Engineer: The site on this bacterial esterase poses a mixed chemical problem: a strand offers backbone hydrogen bonds, while charged, polar and greasy side chains lie close together around it.

The target sequence is: MREEFWFHFPFRVRYSEVDAQAVVFNAHYLTYFDTAITEYFRALGYDYLGEVARTGIDFHTVKTVVEYKAPIRFDEDIEVCVRVARIGRSSINLALAIFAKGSDDLRATGEIIWVATDQKTHQSVAVTEDLRALIASREKALAEG

The starting minibinder, 63 residues long, is: SILDLIKNHPVKVKKTKDGYRYEIYDKDGNMVALIRLYTKDGTEIMEIYEFDTPDEFEELLKN

Structure prediction before any mutation:
């Protein structure tokens, strides 16, 4: 449901994004998700690149699931919504949804699993307490448990 | 990213009962990503698994 998301990122679908081949169109959803996630953490006030540089810890994507509920058409305004559904010891489960602008008209859903990974050792590490607190400050479901 | 992996690596395509399976390999023959495209209950689904490090397999299995 749209109300589960505090963060909505607007896009206008461009002609180059809707060519005749479904494979290219399907892959473009991943770009929408990537952009929206970047802006989600910016809206949280999280300095992603600075934290990677300071700590040597980056998030590796290990799983992505996209469900194509209804088509998205040229020149449509859409919203890509992002929330954190779950935080494990080293993992963050991101939930995404695409709606037609200002509506509950669901076009796609996404799930992306990130694992915090030490770039020197290539081992998983705990998500920092600062990042947990920052996410919990905006994600009511995670704060209430 | 998965898009970079597809662009820069050999991809083996297999047709499955309900869709397609794409296996992406590095130059040493290790599978570095797996994509499944399939339909379930009328919904098209894409699942992508990326295998950047062995530790990521253990975390995925724990979840």

How do they meet?

Analyst: All structures and binding effects here are predicted, and none is measured. The binder's fourth strand pairs with the target's, with binder E44, M46, I48 and E50 making backbone hydrogen bonds to target Y68, V66, T64 and V62, respectively. The binder's second helix reaches target H60, V115 and S124. Each variant mutates the incumbent, the best binder so far.

Engineer: Rate E47D/E50P/D55A as positive, negative or null for affinity.

Analyst: Strongly negative, by prediction, so the starting design stays. Binder D47 still touches target V65, but P50 loses the backbone bond to target V62, helix residue A55 lets go of target Q123 and S124, and the binder shifts. Proline lacks an amide hydrogen and plausibly disrupts strand pairing, though the other mutations may share the blame.

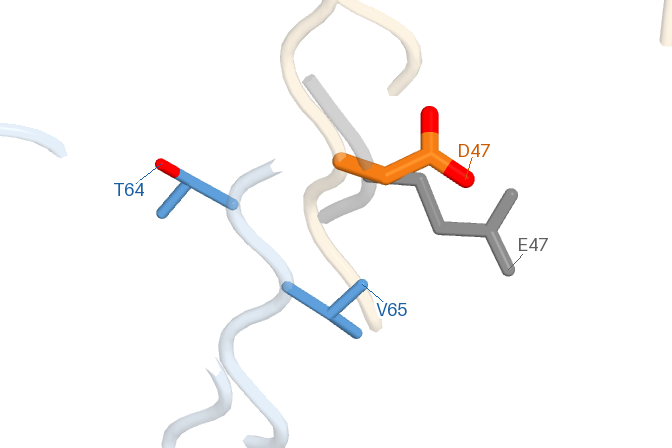
Binder E47D beside target T64 and V65, with the old side chain gray, the new one orange and target residues blue. Dashes in these pictures mark polar contacts in a single prediction; the description keeps to bonds found in a majority of the models.

Engineer: Would you expect E44R/D52P/D55E to help this binder engage the target?

Analyst: No, predicted engagement seems unaffected, and the incumbent stays. Binder R44 keeps the backbone bond to target Y68, and loop residue P52 rests more fully against target H60. Binder E55 loses hold of target Q123 and S124, suggesting that those contacts are dispensable or compensated here.

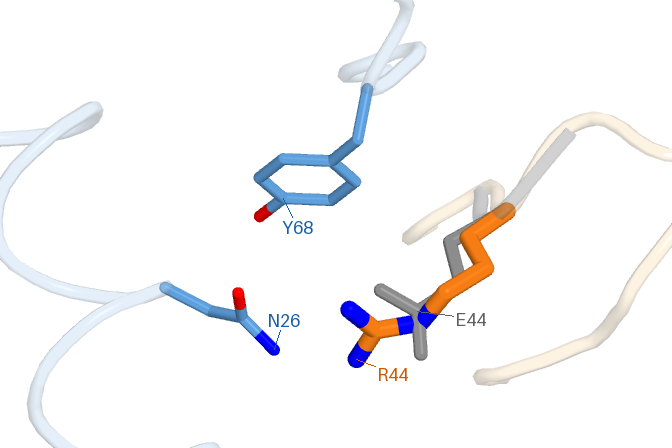
Binder E44R near target N26 and Y68.

Engineer: Does the M46I/I48S/E56I variant bind more tightly than the incumbent?

Analyst: No, less tightly in the model, so it is dropped. The strand's backbone bonds survive, but binder I46 trades target L30 for N26, and the small, polar S48 no longer nestles against target T64. On the helix, I56 gives up target H60 and reaches V115. Thinner nonpolar cover along the strand may be the cost, but no mutation is isolated.

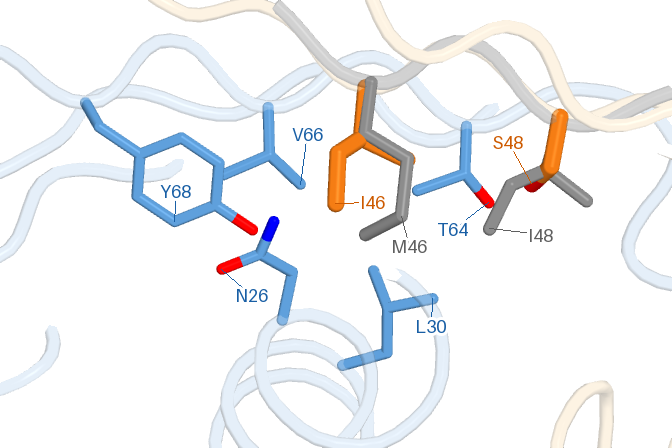
Binder M46I/I48S facing target N26, L30, T64, V66 and Y68.

Engineer: How do you rate E44R alone: positive, negative or null?

Analyst: Null for predicted affinity, and it is not kept. Either residue lies against target Y68 and bonds to it through the backbone. Main-chain pairing needs no particular charge, which may be why the reversal passes unnoticed.

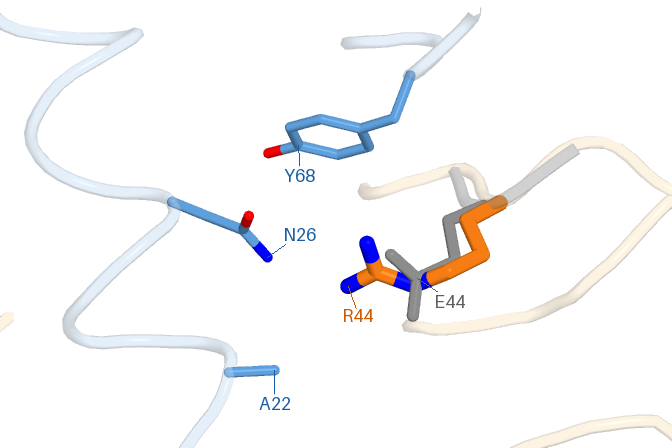
Binder E44R with target A22, N26 and Y68.

Engineer: Would you expect I45V to help engagement?

Analyst: No, I expect little change, so the incumbent stands. This strand position leans on target E67 before and after. Valine retains the beta branching that suits a strand, and isoleucine's extra carbon apparently adds little.

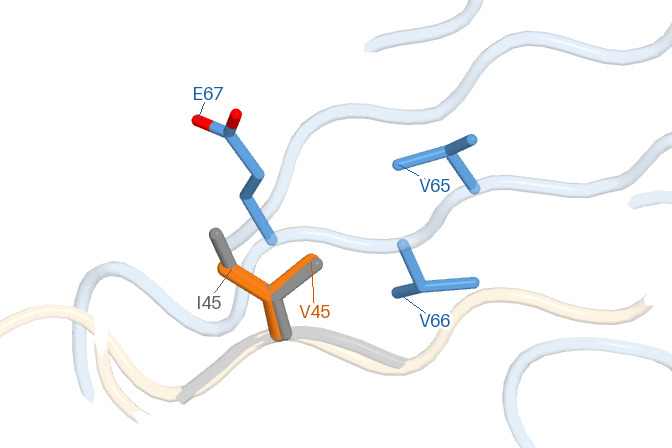
Binder I45V alongside target V65, V66 and E67.

Engineer: Does the T43N variant bind more tightly?

Analyst: No, about as tightly by prediction, and it is set aside. Binder N43, early in the pairing strand, keeps contact with target E67 and adds a hydrogen bond to it. That bond may only repay the cost of taking both polar groups away from water.

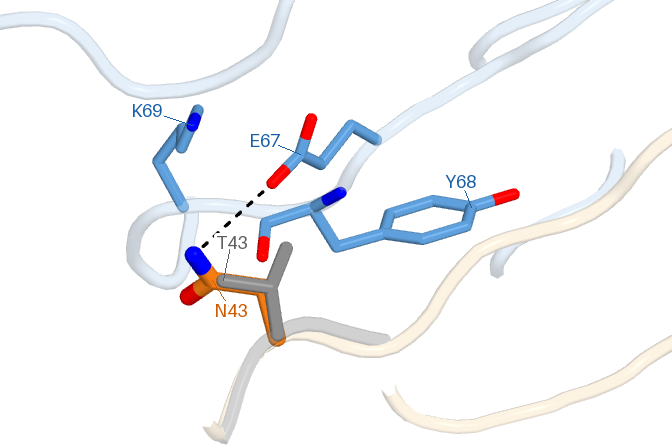
Binder T43N near target E67, Y68 and K69.

Engineer: Rate L3M/I45V/M46L for affinity.

Analyst: Null is the prediction, so nothing carries forward. In the first helix, binder M3 loses a glancing touch on target A27, while strand residue V45 still meets target E67. Binder L46 keeps target V66 and Y68 but leaves L30, and binder I48 eases away from target T64. A new salt bridge from binder K40 to target E67 might offset those losses.

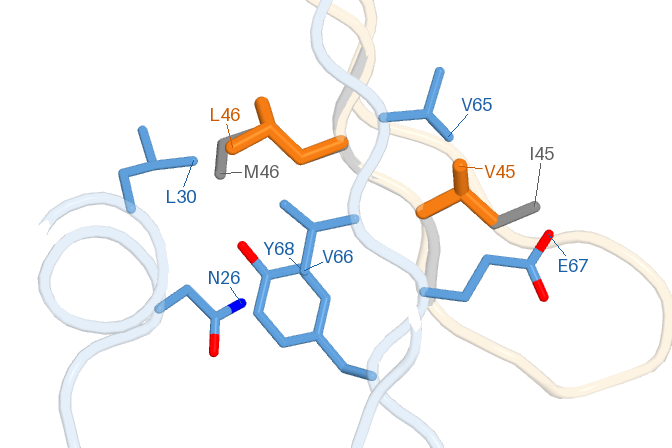
Binder M46L/I45V opposite target L30, V66, E67 and Y68.

Engineer: Should M46F/E47D/D55A help the binder engage?

Analyst: No, it is predicted to hinder engagement severely and is discarded. Binder F46 fits against target N26, L30 and V66 but leaves Y68. Binder D47 retains target V65, and A55 loses target Q123 and S124. E47D/D55A has now appeared in two large setbacks, making that pair suspect. Since D55E shed the same contacts in a neutral variant, aspartate's poor strand propensity at 47 is a plausible but unproven cause.

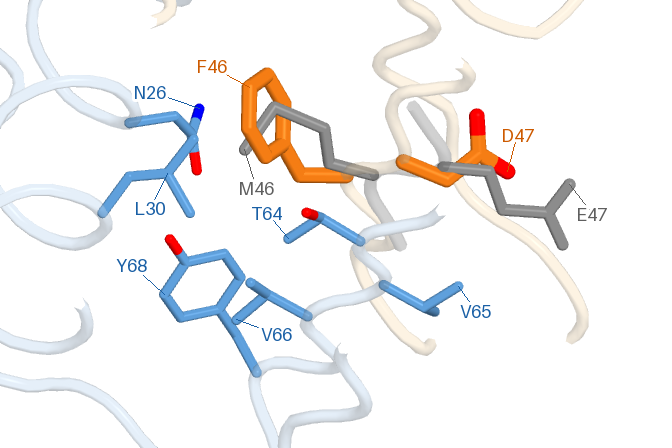
Binder M46F/E47D with target N26, L30, V65, V66 and Y68.

Engineer: Does E50K give tighter binding than the incumbent?

Analyst: No, modelled binding is about as tight, and the glutamate stays. Binder K50 preserves the backbone bond to target V62, although binder I48 loses its packing against target T64. Charge seems to matter little at this end of the strand.

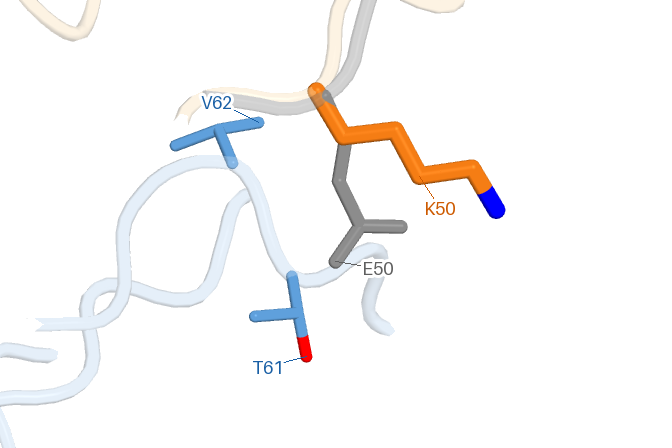
Binder E50K beside target T61 and V62.

Engineer: Is Y49L/D55T/E59L positive, negative or null?

Analyst: Most likely null for predicted affinity, leaving the incumbent in place. Binder L49 takes over the tyrosine's contact with target K63. On the helix, T55 bonds to target Q123 instead of S124, and L59 keeps target V115 but forfeits the R89 salt bridge, the S90 hydrogen bond and contact with S124. Binder E47 gains a salt bridge to target K63, possibly compensating.

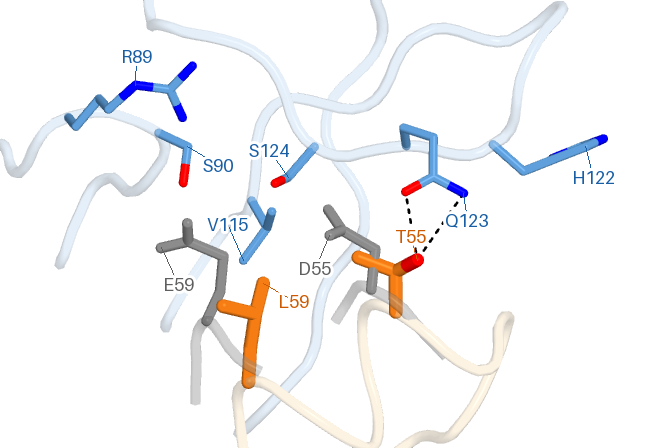
Binder D55T/E59L near target R89, S90, V115, Q123 and S124.

Engineer: Would you expect I45V/E50R/D55E to help?

Analyst: No, computed engagement is essentially unchanged, so none is adopted. Binder V45 still meets target E67, R50 maintains the backbone bond to target V62, and E55 again finds no lasting partner. Binder T43 picks up target K69, while I48 loosens against target T64. With strand pairing intact, these exchanges appear tolerable.

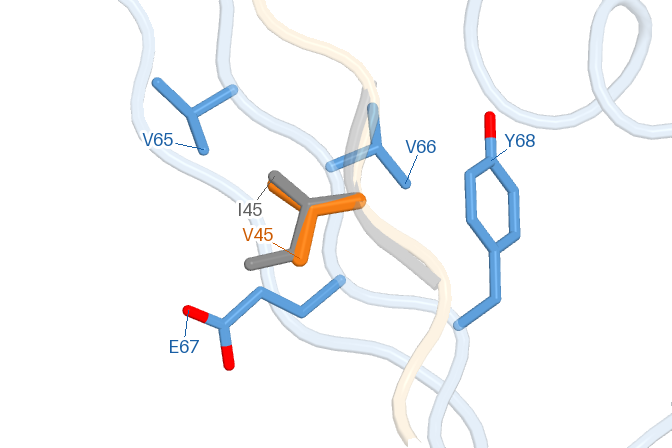
Binder I45V against the target stretch from V65 to Y68.

Engineer: Does the L3Y/E50Q/E59D variant bind more tightly?

Analyst: No, just as tightly in the model, and the incumbent holds. Binder Y3 settles against target A27 and hydrogen bonds to its backbone, while Q50 stays paired with target V62. The shorter D59 loses target R89, S90, V115 and S124. Gains and losses may cancel, or neither may weigh much.

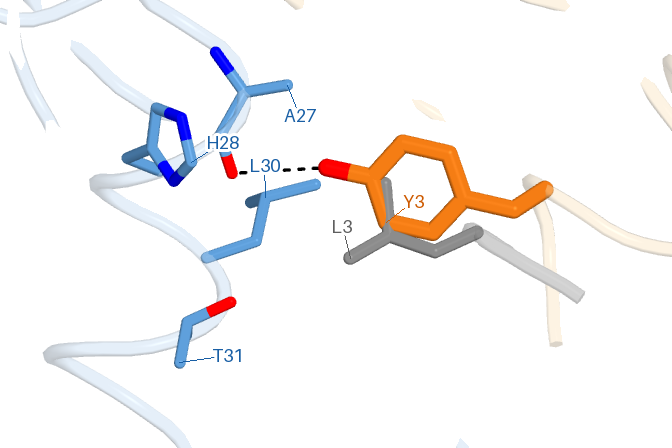
Binder L3Y by target A27, H28, L30 and T31.

Engineer: Rate E44R/E56Y/N63Q as positive, negative or null.

Analyst: Positive for predicted affinity, and it becomes the incumbent. Binder R44 holds target Y68 as before, and terminal Q63 loses the hydrogen bond to target R86. Helix residue Y56 leaves target H60 and spreads across V62, S91 and V115, while binder T53 gains hydrogen bonds to target H60 and T117. An aromatic ring should suit those valines better than a carboxylate does. E44R alone was neutral, so I suspect the tyrosine, but its effect is not separated from that of N63Q.

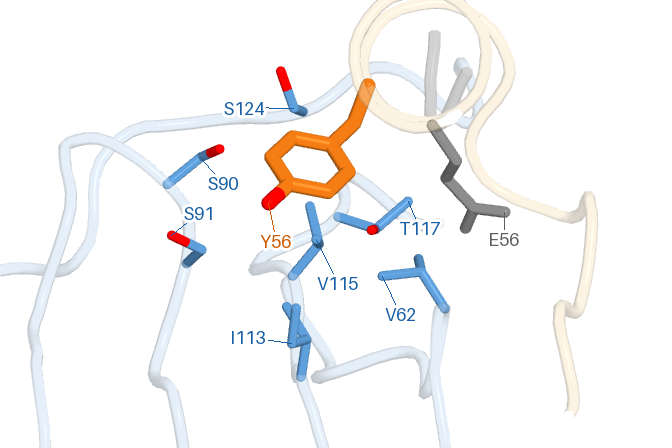
Binder E56Y among target V62, S91, V115 and T117.

Engineer: On that incumbent, would you expect I2S/M46E/I48M to help?

Analyst: No, I expect it to hinder engagement, so it is dropped. Binder E46 hydrogen bonds to target Y68 but surrenders methionine's close fit with N26, L30, V66 and Y68. Binder M48 keeps target T64 but loses L30, which position 2 in the first helix also stops grazing. Stripping nonpolar cover from that leucine and placing a charge nearby probably hurts, even with the backbone bonds preserved.

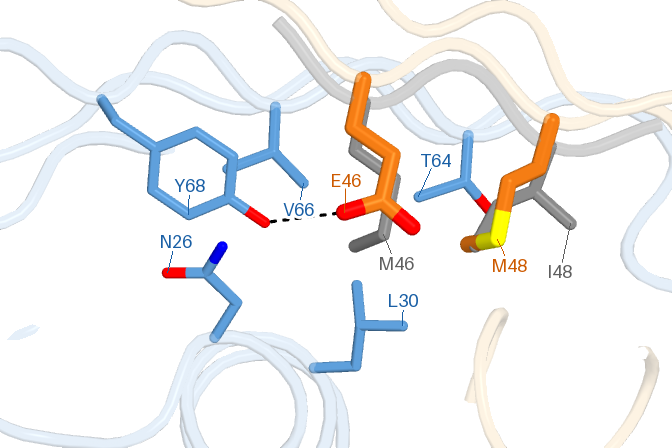
Binder M46E/I48M facing target N26, L30, T64, V66 and Y68.

Engineer: Does the L3N/R44H/E47W variant bind more tightly than the incumbent?

Analyst: No, less tightly by prediction, and it is not retained. Binder N3 adds a hydrogen bond to target T31, H44 stays paired with target Y68, and W47 spans target K63 and V65. Binder M46 does lose target Y68, but the contacts give no clear explanation for the decline.

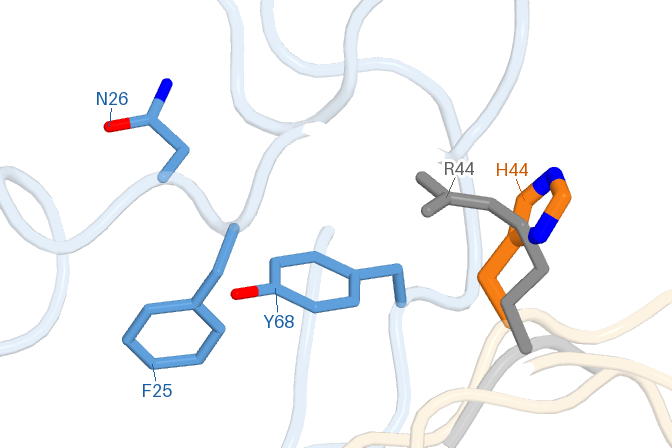
Binder R44H next to target F25, N26 and Y68.

Engineer: How do you rate T53N for affinity?

Analyst: Positive, the prediction says, and it is carried forward. This loop residue exchanges its contacts with target H60, T117 and S124 for a hydrogen bond to the backbone of target H122. Binder Y56 now meets target H60 and bonds to T117, and binder E50 closes against target V62, although some contacts elsewhere lapse, including binder D52's bond to target H60. The gain belongs to this mutation, perhaps because asparagine anchors the loop while making room for the tyrosine.

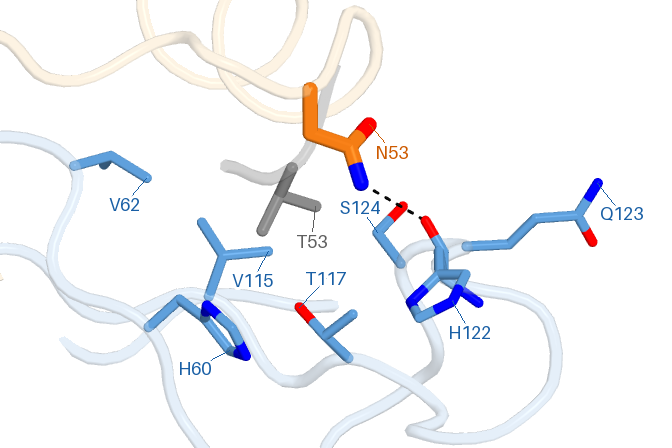
Binder T53N amid target H60, T117, H122 and S124.

Engineer: Would you expect Y22L/R44F/D55N to improve engagement?

Analyst: No, predicted engagement is much the same, so the incumbent remains. In the binder's second strand, L22 loses target V23. Binder F44 gives up arginine's hydrogen bond to target N26 but keeps Y68, and N55 bonds to target Q123 and S124. Neither position 44 nor 55 appears to need a charge.

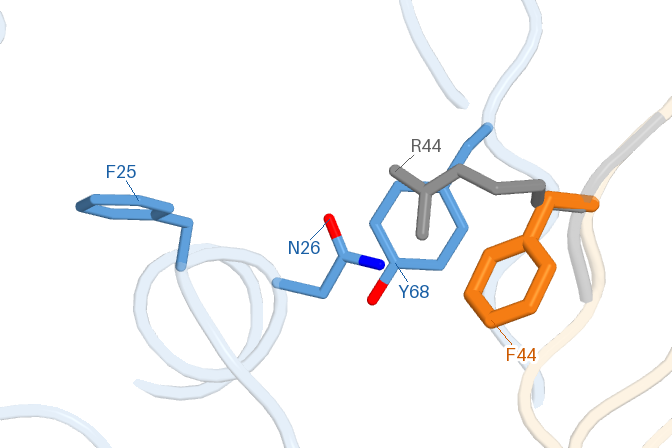
Binder R44F beside target F25, N26 and Y68.

Engineer: Does the E50G variant bind more tightly?

Analyst: No, far less tightly in the model, and it is rejected. Binder G50 keeps the backbone bond to target V62 but no longer packs there, and binder D55 loses its hold on target S124. Lysine, arginine and glutamine were tolerated on the starting design, so lost charge is an unlikely cause. Glycine's flexibility may loosen the strand's end and the helix beyond it.

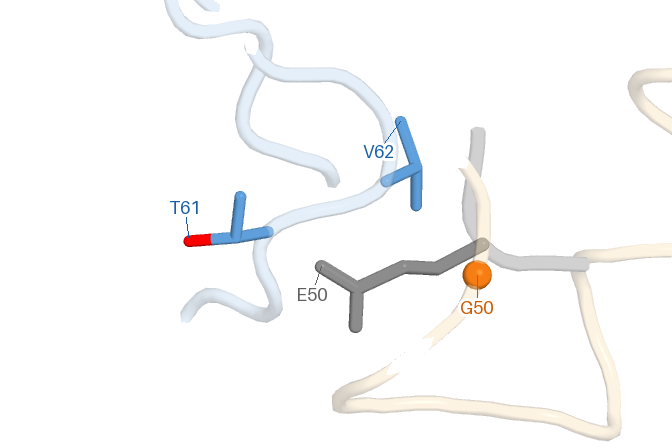
Binder E50G opposite target T61 and V62.

Engineer: Which design comes out best overall?

Analyst: The one carrying E44R/T53N/E56Y/N63Q, which is predicted to bind better than the start and has a confidently modelled interface. In it, binder Q63 hydrogen bonds to target R86 and N93.

Its sequence is: SILDLIKNHPVKVKKTKDGYRYEIYDKDGNMVALIRLYTKDGTRIMEIYEFDNPDYFEELLKQ

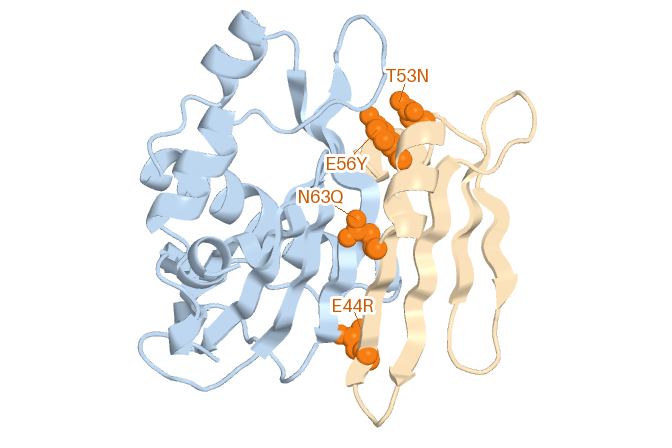
The whole final complex, with the target pale blue, the binder pale orange and side chains that differ from the start as orange spheres.

Engineer: What does this target want from a binder?

Analyst: The predictions favor a strand paired through binder positions 44, 46, 48 and 50 to target Y68, V66, T64 and V62. Positions 46 and 48 suit nonpolar side chains, such as methionine and isoleucine, that cover target L30. Position 44 accepts either charge or phenylalanine, and 50 accepts long polar side chains regardless of charge. Beyond the strand, they favor asparagine at 53 reaching the backbone of target H122 and, less certainly, tyrosine at 56 over target V62 and V115. Polar contacts from binder 55 and 59 look more negotiable.

They disfavor glycine at 50 most clearly. From combined mutations, they also caution against proline there, glutamate at 46, serine at 48 and the E47D/D55A pair. An added hydrogen bond or a bulkier side chain does not by itself ensure better predicted binding.